Designing a minibinder against a uracil-DNA glycosylase-like protein

A protein surface rich in arginine and lysine poses a problem of balance. Acidic side chains on a binder can pair with those charges, but burying any charged group costs it favorable contact with water. Such a surface is the site considered here, on a uracil-DNA glycosylase-like domain-containing protein from Comamonadaceae, and the binder is a 79-residue miniprotein.

Target sequence: MHFHRGRHPTAFIFSAPGAKEKASGKPVTGDTGTNLEEALAYLADARPDVFPSRTRYDYRITNAFATPLARSLGDRRTEATREEILSPENVLRVKQELKGIPLVVLCGAKAAYLADVLRESGFQVVRCSHTGNRGLVSKHNAASKGGATPEARRALRIRAWAQCLLEQLPVERG

Starting binder: QRPPTPVVRRFRRLAAASARVLADPGNAGAYDLDGLIASIDEFADLADDVDDDGPDPAGITDEQIEEFMAAYLEIKALA

In silico complex, binder last:
Amino acid sequence: MHFHRGRHPTAFIFSAPGAKEKASGKPVTGDTGTNLEEALAYLADARPDVFPSRTRYDYRITNAFATPLARSLGDRRTEATREEILSPENVLRVKQELKGIPLVVLCGAKAAYLADVLRESGFQVVRCSHTGNRGLVSKHNAASKGGATPEARRALRIRAWAQCLLEQLPVERG
Amino acid sequence: QRPPTPVVRRFRRLAAASARVLADPGNAGAYDLDGLIASIDEFADLADDVDDDGPDPAGITDEQIEEFMAAYLEIKALA
């Protein structure tokens, strides 16, 4: 199980654990996690009431599908199906992992399948792209226009990802 | 040699369609731009799920996807 409890009242849900996550036993240990932490700098600056920490493991982290899927692991398939993600058993697992969390950030199209069922269960749900490099390029490439280097373009995409998330948050309570 | 995956085949088809439109922008009305845009949006969701450490869409590089999404922005400007 690649679930991390964290200590803050915000959770991130990704699609499935990869090879590095299986090897380490921790979620988001690859570029997905590195990019998430870089985004947390912007999030913590803008909304410290929601994102008090810049450290990924201070937050609850789980996946839409619990089983690691990667070619390097010899798996027969590389993605969970919508039916698998929405199965009653998997939805129950996700809800149990999110118990007590009011705000859930869904990262990527597979995690987004859970949006309606989590909203129906009373969670506040925000939908974002995956924070892997390909998710950022696929969903935030427009924001990278004008970046002179690959690293500058990556940083611009990460900032755009964070801004998109912030725009979906409720107004700060008093 | 491995056969191209469905993702790679879709990428190649969409990239070729985009290149044809952009090679002939004065004749953009002859193309189904709305259909092409919708197909690219669907592909972008597929690529969104691919973790750098997870499932690999069979050798489509980040640079290739970046160029493809830049072409997509140009296609949208023609529509």
């Amino acid at each position: 199980m690649h679930f991390h409890r964290g200590r803050h009242p915000t959770a991130f849900i990704f699609s499935a654990p990869g090879a590095k996550e299986k090897a380490s036993g921790k979620p988001v240990t690859g570029d997905t996690g590195t990019n998430l932490e870089e985004a947390l700098a912007y999030l913590a600056d803008a909304r410290p009431d929601v994102f008090p920490s810049r450290t990924r493991y201070d937050y609850r982290i789980t996946n839409a599908f619990a089983t690691p899927l990667a070619r390097s692991l010899g798996d027969r398939r590389t993605e969970a199906t919508r039916e698998e993600i929405l199965s009653p058993e998997n939805v129950l697992r996700v809800k149990q992992e999110l118990k007590g969390i009011p705000l859930v950030v869904l990262c990527g199209a597979k995690a987004a399948y859970l949006a309606d069922v989590l909203r129906e269960s009373g969670f506040q749900v925000v939908r974002c792209s995956h924070t892997g490099n390909r998710g950022l390029v696929s969903k935030h490439n427009a924001a990278s226009k004008g970046g002179a280097t690959p690293e500058a373009r990556r940083a611009l995409r990460i900032r755009a990802w964070a801004q998109c998330l912030l725009e979906q948050l409720p107004v700060e309570r008093g | 040699q491995r056969p191209p995956t469905p993702v790679v085949r879709r990428f190649r088809r969409l990239a070729a369609a985009s290149a044809r439109v952009l090679a002939d922008p004065g004749n953009a009305g002859a193309y189904d731009l709305d259909g092409l845009i919708a197909s690219i949006d669907e592909f972008a969701d597929l690529a969104d799920d691919v973790d750098d450490d997870g499932p690999d869409p069979a050798g489509i590089t980040d640079e290739q996807i970046e160029e493809f999404m830049a072409a997509y922005l140009e296609i949208k400007a023609l529509a």

The structures and binding effects below, however plausible, are predictions and have not been measured. Each trial makes one or more replacements in the parent, the best design so far, and is judged against it. Target residues are identified as such, and all others belong to the binder.

Trial 1 makes two loop replacements, V50Q and D53W. V50 rests against target R134, while D53 touches target K20 and lies near the like charge of target E21. The pair is predicted to be neutral, and the parent stays. The variant cannot be placed reliably on the target, so its contacts offer no explanation.

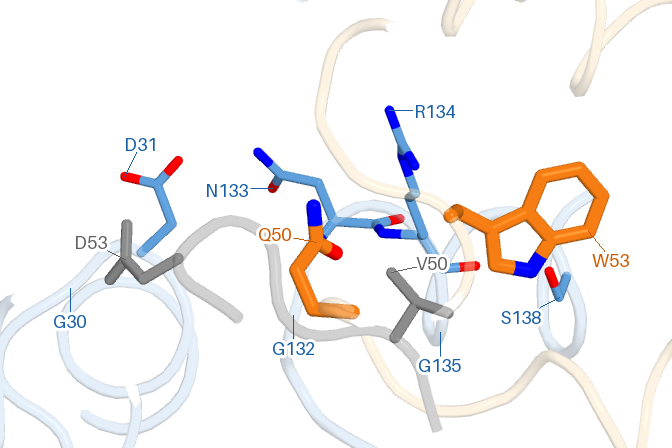
V50Q and D53W laid onto the parent's pose near target D31, N133 and R134, with old side chains gray, new ones orange and target residues blue. In every panel, a dashed line is a polar contact in that particular model; some don't hold up in repeat predictions, and the text doesn't count them.

Trial 2 combines A44S and L46M in helix 2 with D51L and D52L in the loop. A44 grazes target S138 and K139, L46 target E79, and D51 target T32. D52 hydrogen-bonds to the backbone of target N133, close to the acidic target D31. Computed binding goes down. No dependable pose emerges, but leucine cannot keep the side-chain hydrogen bond of D52, which is one possible cost.

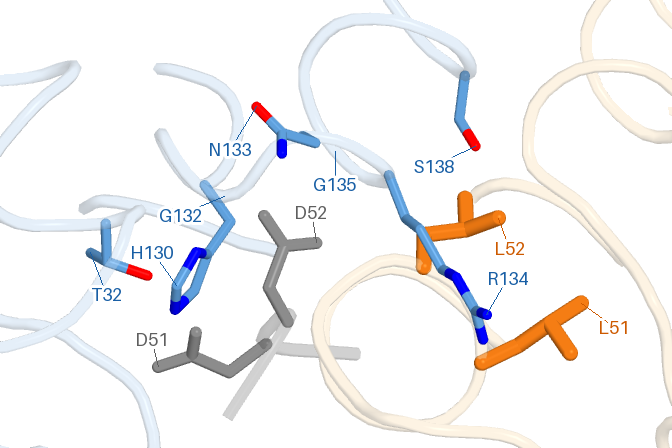
D51L and D52L laid onto the parent's pose, beside target T32, H130 and N133.

Trial 3 tries A44P and D49S in helix 2. A44 makes only its glancing contacts, whereas D49 lies against target A109 and K110 and hydrogen-bonds to their backbone. The combination is predicted to be deleterious. Again the pose is uncertain. Proline lacks a backbone NH and may distort the helix.

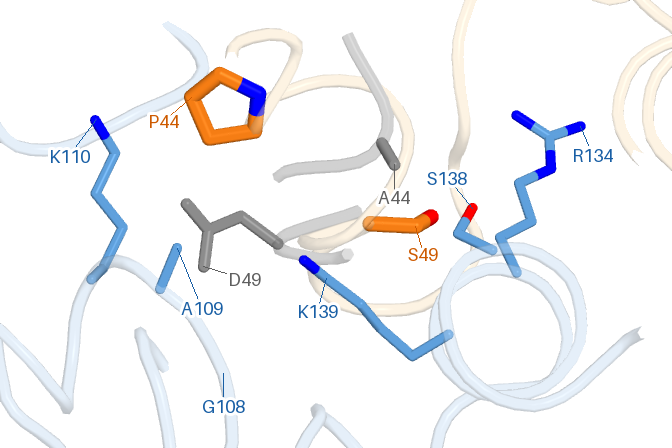
A44P and D49S laid onto the parent's pose, with target A109, K110, S138 and K139.

Trial 4 pairs the same D49S with A70D in helix 3, where the alanine just reaches target N141. This is computed to be favorable, and both replacements enter the parent. The binder shifts: S49 touches target K110 and bonds through its backbone to target S15, while D70 hydrogen-bonds to target N141, which loses its bond to the E66 backbone. Either replacement could be responsible, but the result casts suspicion on the proline in trial 3.

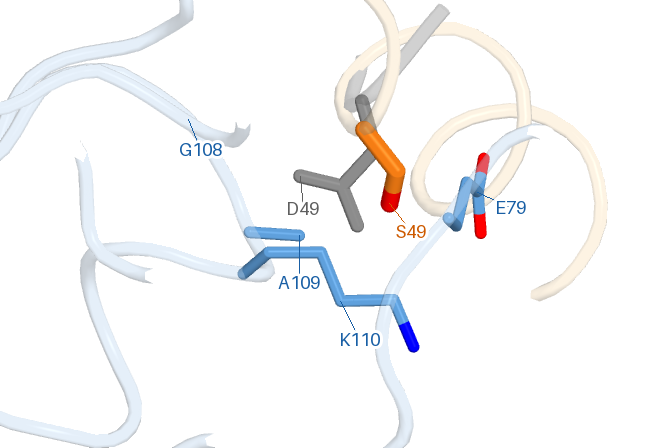
D49S beside target E79, G108, A109 and K110.

Trial 5 introduces A44R and D51I. A44 still skims target S138 and K139, and D51 now hydrogen-bonds to target T32 and H130, near the acidic target E21. The change is predicted to be harmful. Without a trustworthy pose, the reasons are conjecture: isoleucine cannot supply those bonds, and arginine may be crowded or repelled by target K139.

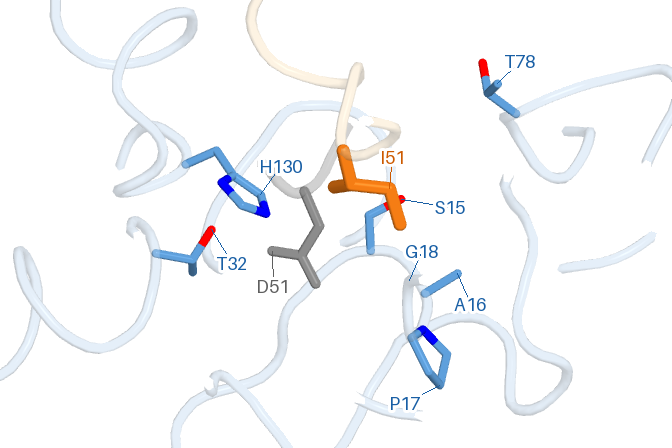
D51I among target S15, A16, T32 and H130.

Trial 6 makes S49H and D62V. S49 contacts target S15 and K110, and D62, in helix 3, brushes target N133, R134 and V137. Computed binding is about the same, so neither is kept. H49 lies against target A109 and K110, and V62 against target N133 and V137. The effects may both be small, or they may cancel.

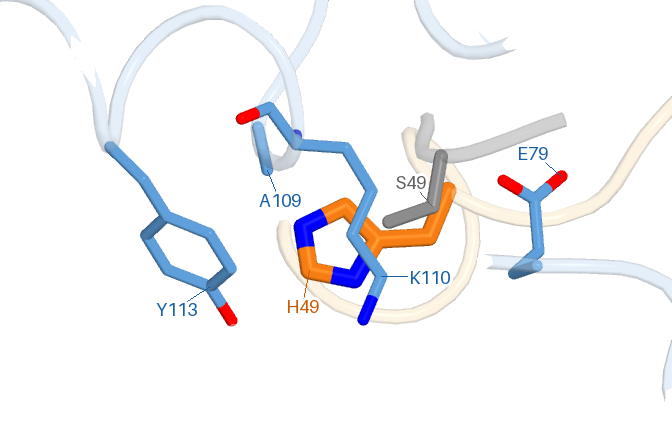
S49H with target E79, A109, K110 and Y113.

Trial 7 lengthens four acids with D48E, D51E, D62E and D70E. D48 nestles against target G108, S129 and K139 and bonds to the backbone of target A109 and H130. D51 bonds to target T32 and H130, D70 bonds to target N141, and D62 makes only light contact. The set is computed to be unfavorable. In a shifted pose, E48 keeps the backbone bonds and E62 forms salt bridges with target R154 and R157, but E51 and E70 lose their hydrogen bonds. Since charge is unchanged, side-chain reach probably matters.

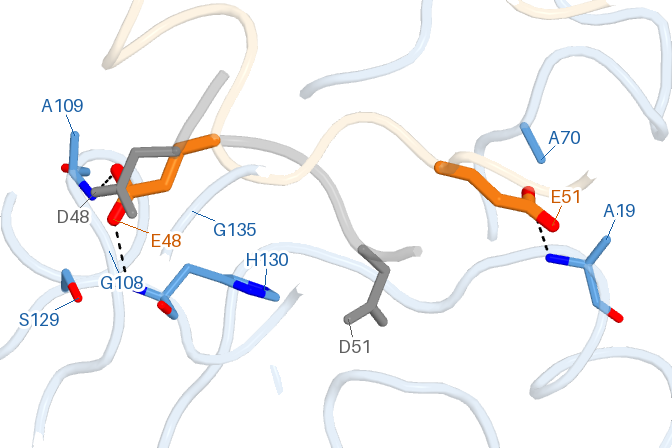
D48E and D51E with target A19, G108, A109 and H130.

Trial 8 tests S49K and P57E. The serine sits by target S15 and K110, and the loop proline only skims target R134. Computed binding goes down. K49 reaches target T78 and E79 as well as K110, E57 finds no lasting partner, and the binder moves, taking D48 off target S129. That displacement, or a floppier loop without proline, could account for the loss.

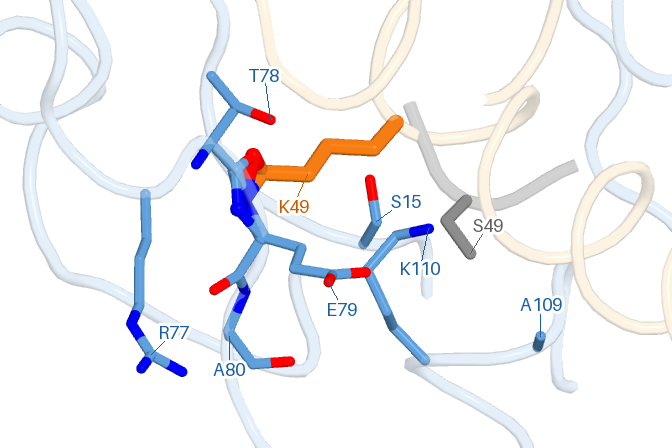
S49K near target T78, E79 and K110.

Trial 9 makes the single replacement I65L in helix 3, where isoleucine lies against target R134 and V137. It is predicted to be beneficial and is carried forward. Leucine touches the same residues, but D52 gains contact with target N133 and a bond to the backbone of target R134, and D62 forms a salt bridge with that arginine. Moving the side-chain branch outward may let these neighbors settle closer.

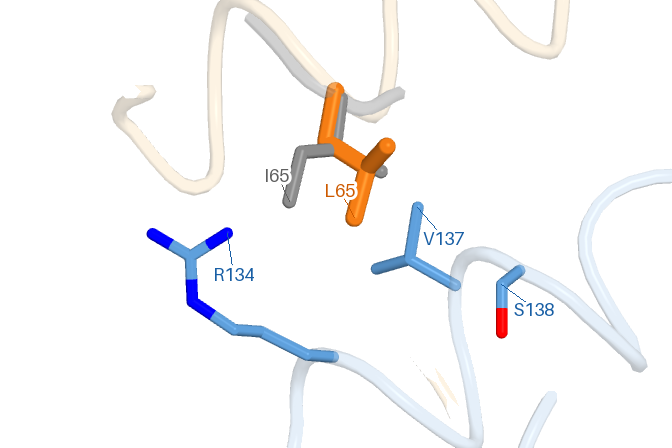
I65L against target R134, V137 and S138.

Trial 10 puts G54D in the loop, where glycine scarcely reaches target A70. The replacement is predicted to be neutral and is not retained. D54 contacts target A70 and R71 and bonds to the latter's backbone, but D53 now approaches target D31. Repulsion between these acids may offset the gain.

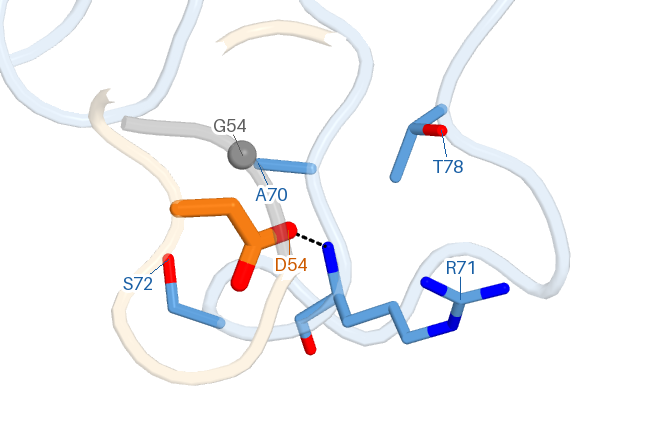
G54D beside target A70, R71, S72 and T78.

Trial 11 is D62L, replacing the aspartate that now pairs with target R134. Computed binding goes up, and L62 joins the parent. Leucine lies across target N133, R134 and V137, and D45 gains contact with target A109. Covering this partly nonpolar patch is plausibly worth more than the salt bridge. Valine brings no net gain in trial 6, but it is shorter and comes with S49H in a different parent.

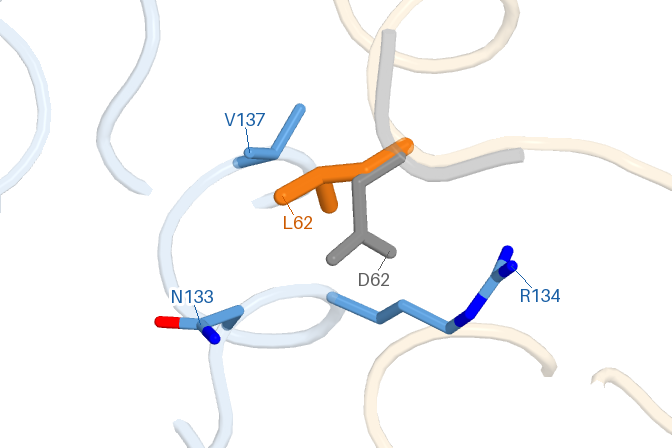
D62L against target N133, R134 and V137.

Trial 12 combines D56N and I60V in the loop. Both positions engage target R134, D56 by a salt bridge and I60 through its backbone. The pair is predicted to be harmless but brings no advantage, so the parent stands. N56 has no persistent contact, while V60 keeps the backbone bond. This salt bridge, too, appears dispensable.

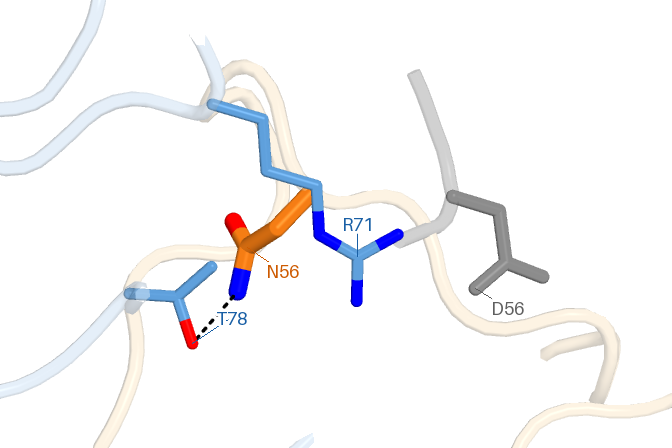
D56N near target R71 and T78, with the parent laid onto the new pose.

Trial 13 brings together A47S, V50Y, D51Q and G54D. A47, in helix 2, grazes target R134, G135 and S138, and V50 now touches target E79. D51 bonds to target T32 near target E21, and G54 has no stable contact. The set is predicted to be helpful, and all four are kept. S47 bonds to target S138, Q51 bonds to the backbone of target A16, D54 meets target T78, and Y50 makes only light contacts. P57 also closes on target R134. Glutamine may ease repulsion while still hydrogen-bonding, but no single replacement can take the credit here.

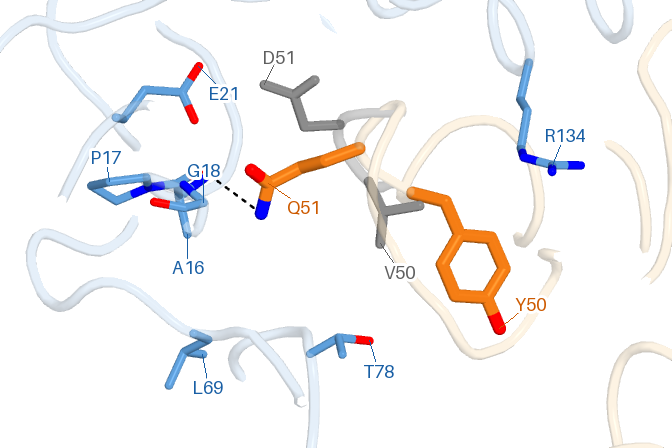
D51Q and V50Y with target A16, E21, T78 and R134.

Trial 14 restores valine with Y50V, removing a tyrosine that only brushes target T78, H130 and R134. The reversal is computed to be unfavorable, so tyrosine stays. Valine is just as loosely engaged, and nearby packing is both gained and lost. Tyrosine seems to contribute, but the contacts do not show how.

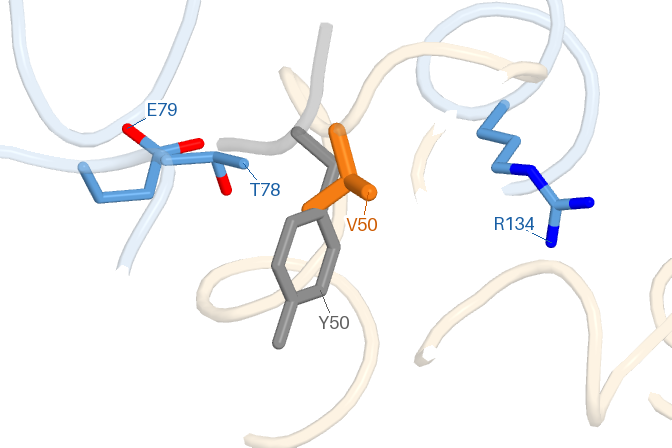
Y50V near target T78, E79 and R134.

Trial 15 couples Y50V with P57F. The tyrosine makes the same light contacts, and the proline lies against target R134 and bonds to it through the backbone. Computed binding goes up, making this the new parent. F57 preserves both interactions, D48 adds a backbone-to-backbone bond with target A109, and S47 trades its bond to target S138 for contact with target R134. Because Y50V alone is unfavorable, the gain points to P57F. An aromatic ring may cover the arginine better than proline does.

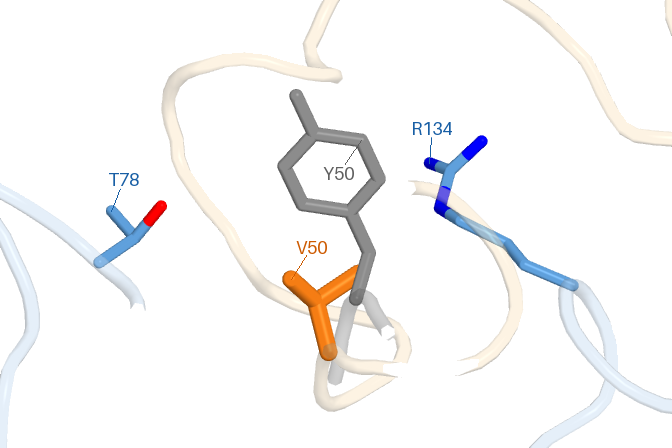
Y50V beside target T78 and R134.

Trial 16 makes L65E and M69Y in helix 3. L65 rests on target R134 and V137, and M69 on target V137, S138 and N141. The pair is predicted to be neutral, and the parent is retained. Y69 keeps the methionine's partners, while E65 forms a salt bridge with target R134 but leaves target V137. F57 also loses its backbone bond to the arginine, so gains and losses may balance.

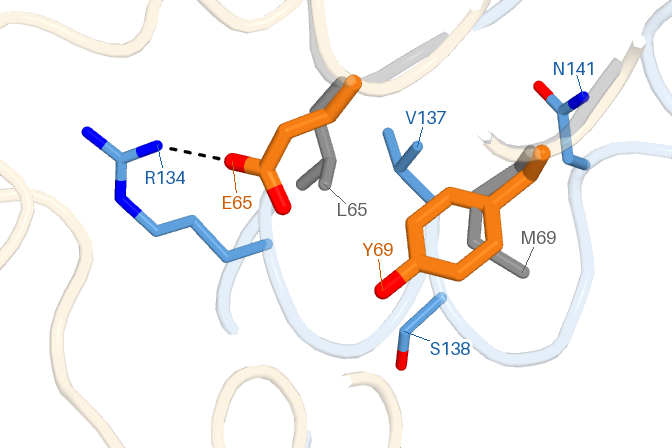
L65E and M69Y with target R134, V137, S138 and N141.

The best design in the series is that of trial 15, which differs from the start by A47S, D49S, D51Q, G54D, P57F, D62L, I65L and A70D. Its predicted binding is far better than that of the starting binder, and its interface is modelled with confidence.

Final binder: QRPPTPVVRRFRRLAAASARVLADPGNAGAYDLDGLIASIDEFADLSDSVQDDDPDFAGITLEQLEEFMDAYLEIKALA

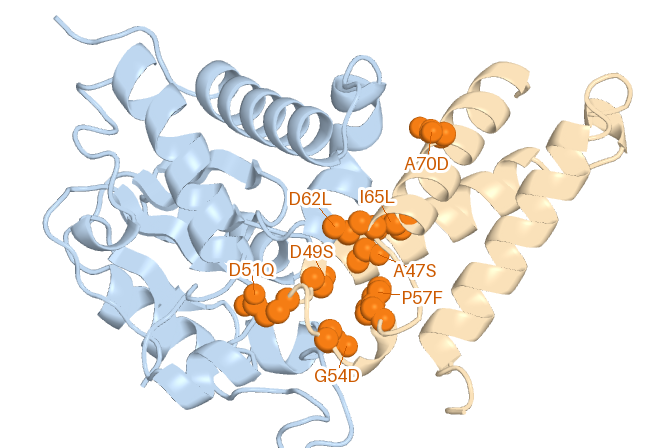
The whole final complex, with the target pale blue, the binder pale orange and side chains that differ from the start as orange spheres.

For this target, the predictions favor nonpolar cover around target R134 and V137: phenylalanine at 57 and leucines at 62 and 65, the best-isolated gains. The backbone at 57 and 60 hydrogen-bonds to the arginine, and M69 and L73 extend the packing toward target N141 and A142.

Around that patch, the favored design places acids where they have specific partners. D48 and D52 bond to the target backbone, D45 pairs with target K139, E66 with target R153 and R157, and D70 with target K145 and N141. Uncharged polar side chains are accommodated at 47, 49 and 51. These assignments rest on modelled contacts and combined replacements, so they are less certain.

With the same caution, the predictions argue against proline or arginine at 44, aliphatic side chains at 51 and 52, lysine at 49 together with glutamate at 57, and wholesale lengthening of aspartates. Even on this basic surface, an added salt bridge does not reliably raise computed binding, and a well-fitted nonpolar side chain can do more.